User: The target is the conjugal transfer protein TraW from Candidatus Paracaedibacteraceae.

Target sequence: MLEVIEKKLGHLSELGQLESHQQIVQDQMKHKALNPVAVKGISRATTSTTRFYDPSIKVPYDLKDHEGRIFQQAGTVINPLKTHALTKPLLFINGEDPEQVAWALSQHTRNPRAKLILVQGSPFKLAQENDFAVFFDQGGKLVKKLGITEVPTLVTQNDDKLQIDTLALEQEANHD

Starting minibinder: QDFFRFYDRDALLLIFIVFADDGGDEEDDKEIRRVFKRAVKRLKEEDGEDTEERIESKRRMYRIIMTMRRRRR

Expert: All structures and effects of sequence changes described here are computed predictions, not measurements.

User: Binder S57, in helix 4, only grazes target T83 and H84. How should the S57R variant rank against the starting design in binding?

Expert: Level with it, by prediction. R57 rests against target T83, but that added contact seems to bring little. The starting design remains the running best.

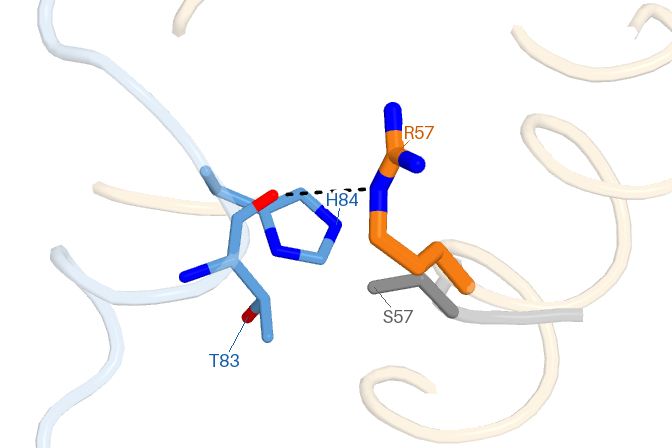
S57R beside target T83 and H84, with the old side chain gray, the new one orange and target residues blue. Throughout, dashed lines are the polar contacts of just the one model drawn; a bond that most other predictions lack is treated as absent in the text.

User: Binder F3 in helix 1 lies against target L142, and binder D21, in a loop, forms a salt bridge with target K145. Rate F3Q with D21E: helps, hurts, or neutral?

Expert: Neutral in the model, so neither is kept. Q3 only brushes target K141, while E21 preserves the salt bridge and reaches target I57. Each change may be harmless, or their effects may cancel.

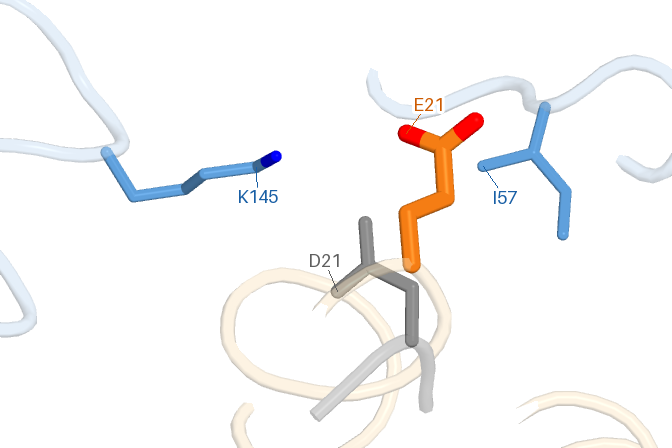
D21E with target I57 and K145.

User: Binder A20 in helix 2 has no stable contact with the target. True or false: A20V would cost the binder some binding.

Expert: False; it is predicted to gain binding. V20 meets target I57, and its branched side chain probably covers hydrophobic surface that alanine cannot reach. Elsewhere, binder R60 gains a hydrogen bond to target Q72, while binder L13 and F19 leave target H84 and K141, respectively. A20V joins the running best.

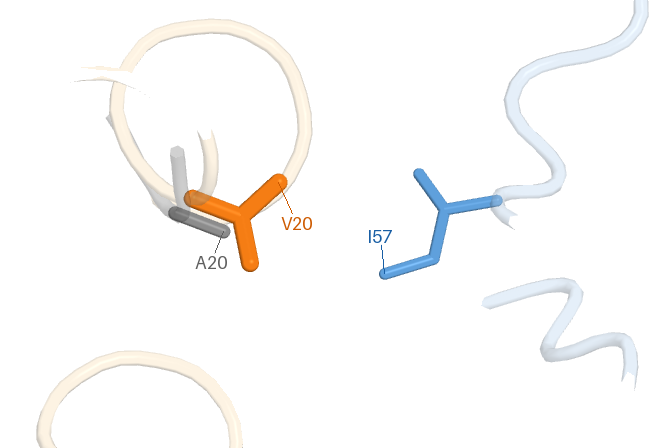
A20V with target I57.

User: In binder helix 2, L12 skims target H84, and F16 sits against target I57, I78 and P80. Say we engineered in L12M and F16Y. Gain, loss, or no real change in binding?

Expert: No real change is expected, and both are dropped. M12 still only skims target H84. Y16 gives up target I78 but holds I57 and P80, so the retained aromatic ring may do much the same job.

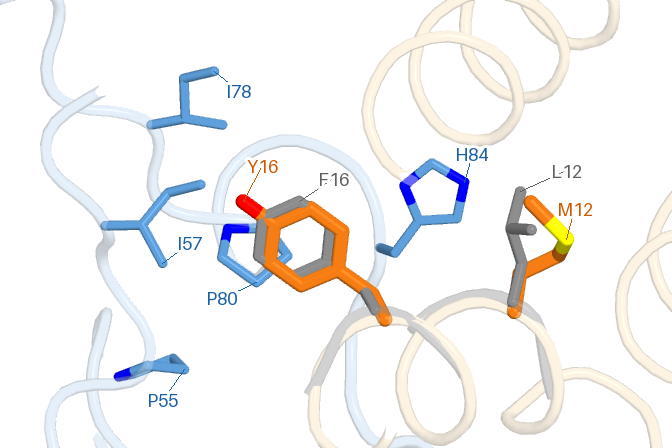
F16Y and L12M with target P55, I57, I78, P80 and H84.

User: Binder L14 in helix 2 lightly touches target L90 and L142, and binder R72 in helix 4 grazes target Y61. Where does a variant with L14Y and R72Q rank against the running best?

Expert: Level with it in predicted binding, so neither carries forward. Y14 settles against target L90, and Q72 stays marginal. Binder Y7 loses its own contact with L90, so one tyrosine may simply be replacing another.

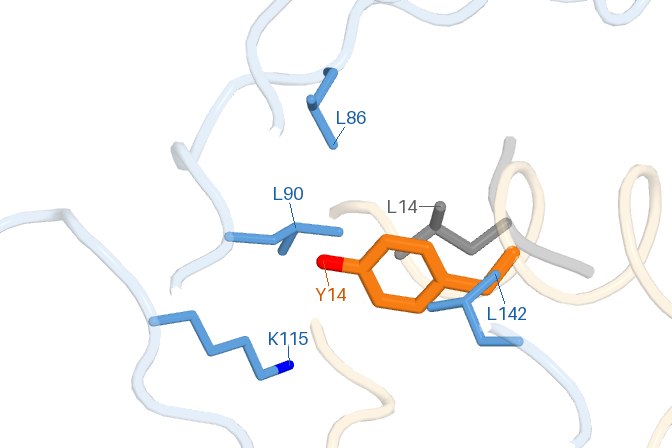
L14Y with target L86, L90, K115 and L142.

User: Binder L13 in helix 2 nestles against target P80, L81 and L86. Does L13Y help, hurt, or make no difference?

Expert: It hurts predicted binding badly and is discarded. Y13 keeps target L86 and meets H84, but loses P80 and L81. The likely reason is that this hydrophobic patch fits leucine closely and cannot take a longer, rigid ring with a polar tip.

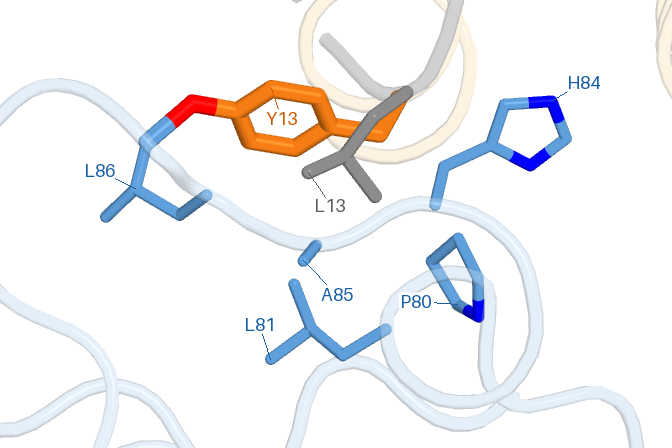
L13Y with target P80, L81, H84, A85 and L86.

User: Binder I64 in helix 4 contacts target L63 and I78. True or false: I64L would weaken binding.

Expert: False; the model has binding retained. L64 holds target I78 but loses L63, and the hydrogen bond from binder R60 to target Q72 disappears. A similarly sized hydrophobic residue seems adequate here. The running best keeps I64.

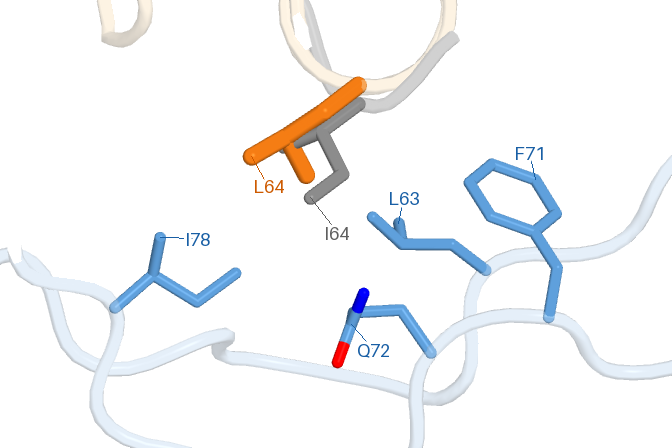
I64L with target L63, F71, Q72 and I78.

User: The binder's loop residue D21 pairs with target K145. Suppose we made D21G: gain, loss, or no real change?

Expert: A predicted loss, so D21 stays. G21 makes no lasting target contact. Removing the negative charge near the lysine probably costs some attraction, and glycine may also loosen the loop.

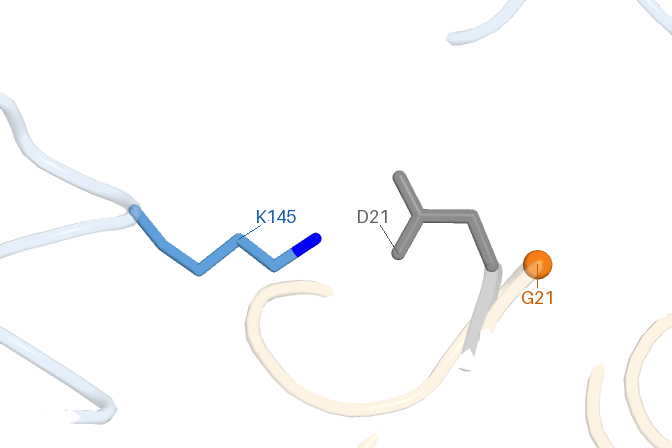
D21G with target K145.

User: Binder Y7 in helix 1 lies against target L90, I117, F135 and L142. How should Y7R rank against the running best?

Expert: Level with it, as computed, and it is not kept. R7 has no stable target contact, and binder F6 loses its backbone hydrogen bond to target K115. However, binder Q1 now meets target Q138, and binder D2 touches target F135 and hydrogen-bonds to the backbone of F136. This rearrangement of the binder's N-terminus may compensate.

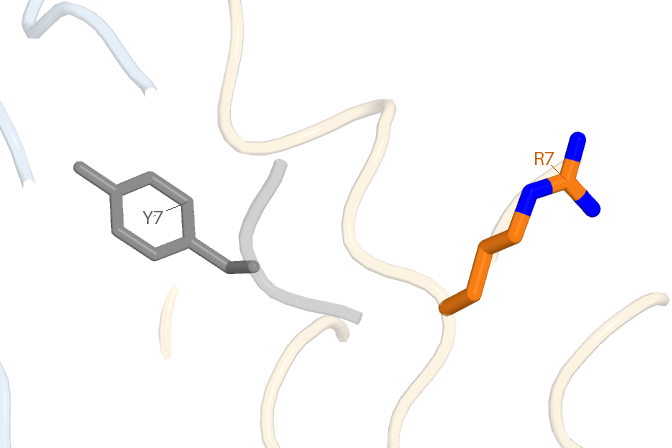
Y7R with the old binder overlaid on the new pose and no target residue near enough to draw.

User: Binder L14 just reaches target L90 and L142, while binder M61 in helix 4 rests on target P80 and H84. Rate L14M with M61L: helps, hurts, or neutral?

Expert: Helps, according to the prediction, and both enter the running best. M14 now packs against target L90 and L142, L61 keeps the same partners as before, and binder F6 gains target I117. Methionine's longer, flexible chain plausibly fills a hydrophobic gap at position 14, but neither change appears alone, so the credit belongs to the pair.

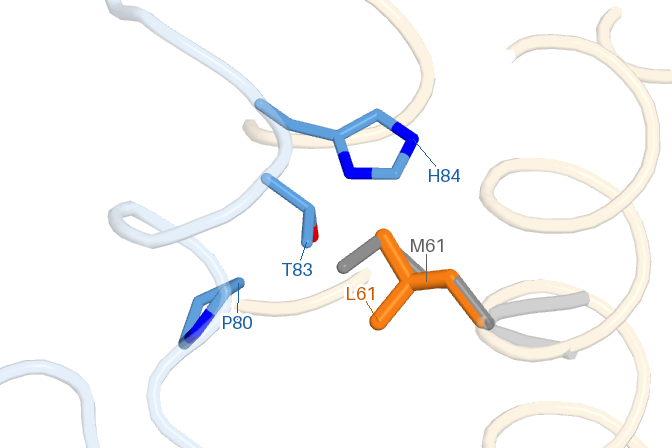
M61L with target P80, T83 and H84.

User: The binder's loop residue D8 leans on target K88 and forms a salt bridge with K115, and binder L61 contacts target P80 and H84. True or false: D8L with L61W would cost some binding.

Expert: True, and the predicted loss is large, so both are rejected. L8 loses its hold on the target lysines, while W61 still touches target P80 and H84. Lost charge pairing and tryptophan's bulk could both contribute; this variant cannot separate them.

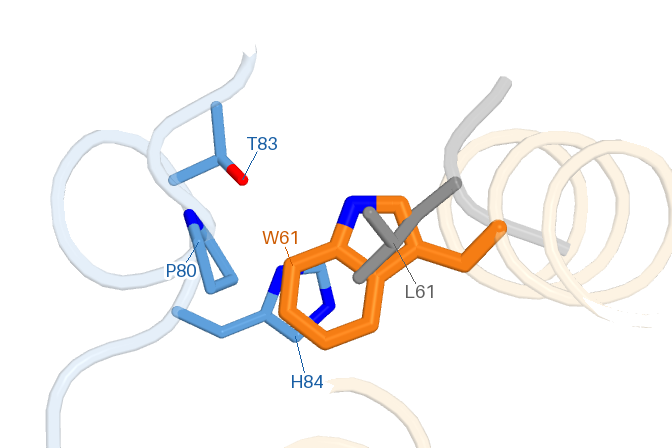
L61W with target P80, T83 and H84.

User: Binder R71 in helix 4 lies against target Y61. Say we introduced R71M. Gain, loss, or no real change?

Expert: No real change in modelled binding. M71 also lies against target Y61, suggesting that the ring needs a long side chain to lean on more than a positive charge. The running best keeps R71.

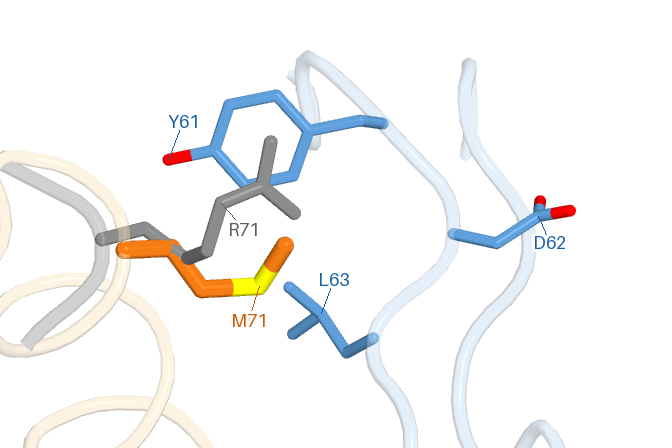
R71M with target Y61, D62 and L63.

User: Binder K58 in helix 4 touches target H84. Where would K58Y stand against the running best?

Expert: Below it in predicted binding, so K58 stays. Y58 still touches target H84. Binder helix 1 sheds contacts while binder D8 and D10 gain salt bridges, hinting that the ring shifts the whole pose. Y7R tolerates similar losses, though, so the contacts do not clearly explain this result.

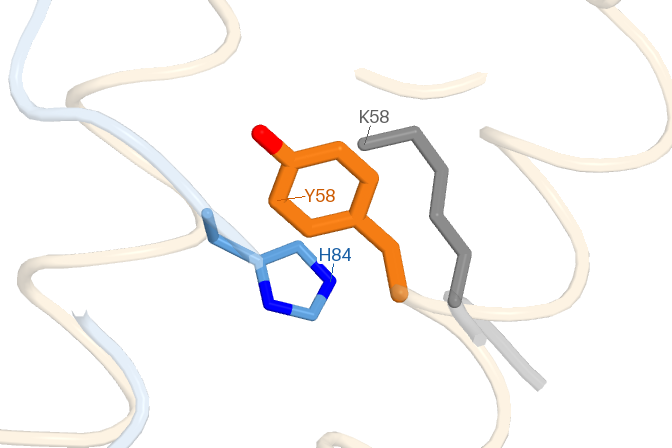
K58Y with target H84.

User: Binder D8 sits against target K88 and pairs with target K115. How does D8Y rate: helpful, harmful, or neutral?

Expert: Harmful, the model says, and D8 is retained. Y8 finds no steady partner, and neighbouring binder F6 and Y7 both come off target I117. Together with the variant containing D8L, this suggests that the target's lysines favor a small acid over a larger, uncharged side chain.

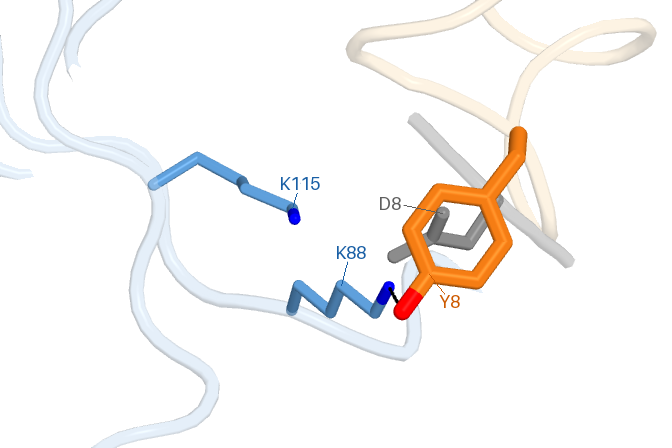
D8Y with target K88 and K115.

User: Binder R72 makes only glancing contact with target Y61. True or false: R72A would give up some binding.

Expert: False; binding is expected to hold. A72 has no stable target contact, and the arginine probably contributes little to begin with, which also fits the variant containing R72Q. The running best is unchanged.

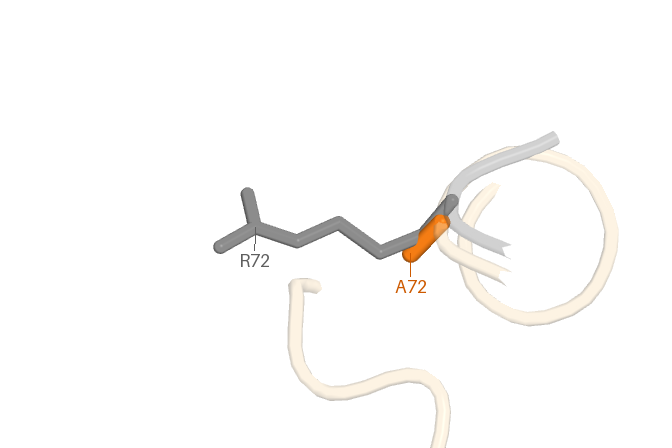
R72A, with no target residue close enough to show.

User: Binder F6 in helix 1 contacts target K115, I117, A133, V134 and F135, and its backbone hydrogen-bonds to K115. If we built in F6A, would binding rise, fall, or stay much the same?

Expert: It stays much the same in the prediction, and the change is not adopted. A6 keeps the hydrogen bond and the contact with target F135. A backbone bond needs no ring, and new contacts may offset the lost packing: binder Y7 and V18 reach target L142, and binder D8 forms a salt bridge with target K88.

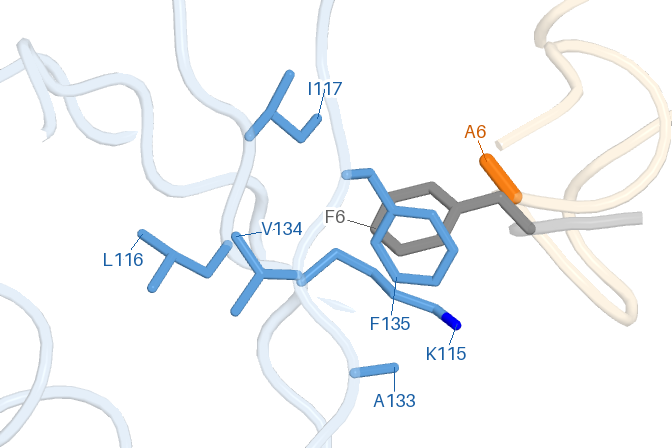
F6A with target K115, L116, I117, A133, V134 and F135.

User: Binder R63 in helix 4 forms a salt bridge with target D65 and rests on target F71. How should R63M rank against the running best?

Expert: Level with it in computed binding, so R63 remains. M63 lies against target D65 and F71 without the charge pair, which suggests that packing is enough at this spot.

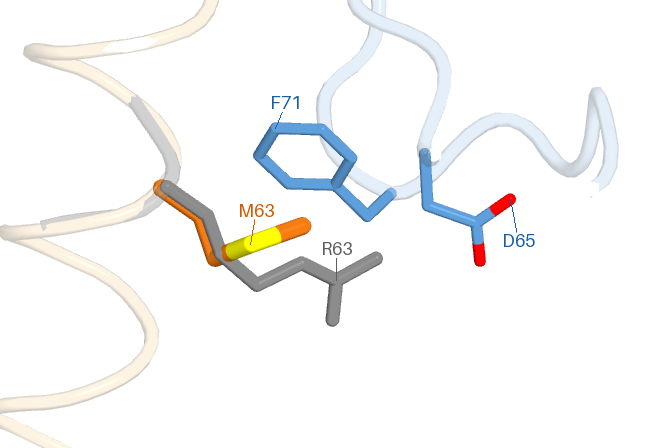
R63M with target D65 and F71.

User: Binder D21 has its salt bridge to target K145. Rate D21E on its own: helps, hurts, or neutral?

Expert: Neutral, by prediction, and it is not carried forward. E21 only brushes target I57 and K145, with no steady salt bridge. The penalty for D21G may therefore reflect the loss of nearby negative charge, or added flexibility, more than the loss of one precise pairing.

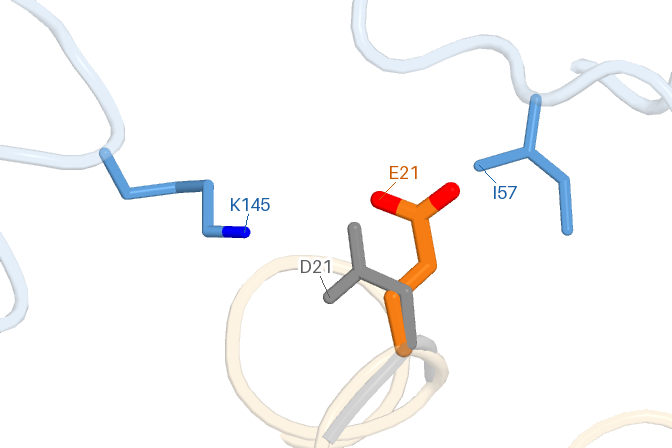
D21E beside target I57 and K145.

User: Which design is best overall?

Expert: The one carrying A20V, L14M and M61L. It is predicted to bind better than the starting design, and its interface is modelled with confidence.

Final sequence: QDFFRFYDRDALLMIFIVFVDDGGDEEDDKEIRRVFKRAVKRLKEEDGEDTEERIESKRRLYRIIMTMRRRRR

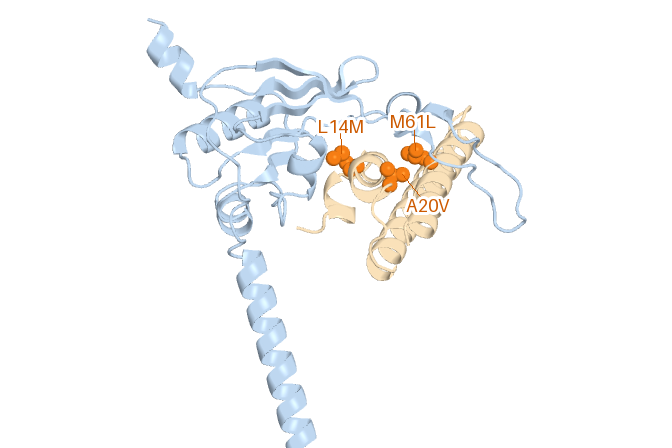
The whole final complex, with the target pale blue, the binder pale orange and the side chains changed by A20V, L14M and M61L as orange spheres.

User: What does this target want from a binder?

Expert: The predictions favor well-fitted aliphatic side chains along binder helix 2: leucine at 13 against target P80, L81 and L86, and valine at 20 against target I57. They also favor methionine at 14 against target L90 and L142, in combination with leucine at 61 in helix 4 against target P80 and H84. In the binder's loops, they prefer aspartate at 8 beside target K88 and K115, and either acid at 21 near target K145.

Binder D10 hydrogen-bonds to target T87 and the backbone of K88, and binder I17, T67 and M68 add packing, though no variant tests their importance. Similar side chains appear acceptable at binder positions 16 and 64. Positions 6, 7, 63, 71 and 72 tolerate quite different ones, so even a residue with many contacts can be replaceable.

The predictions argue against tyrosine at binder position 13 above all, and against combining leucine at 8 with tryptophan at 61. They also disfavor tyrosine at 8 or 58 and glycine at 21.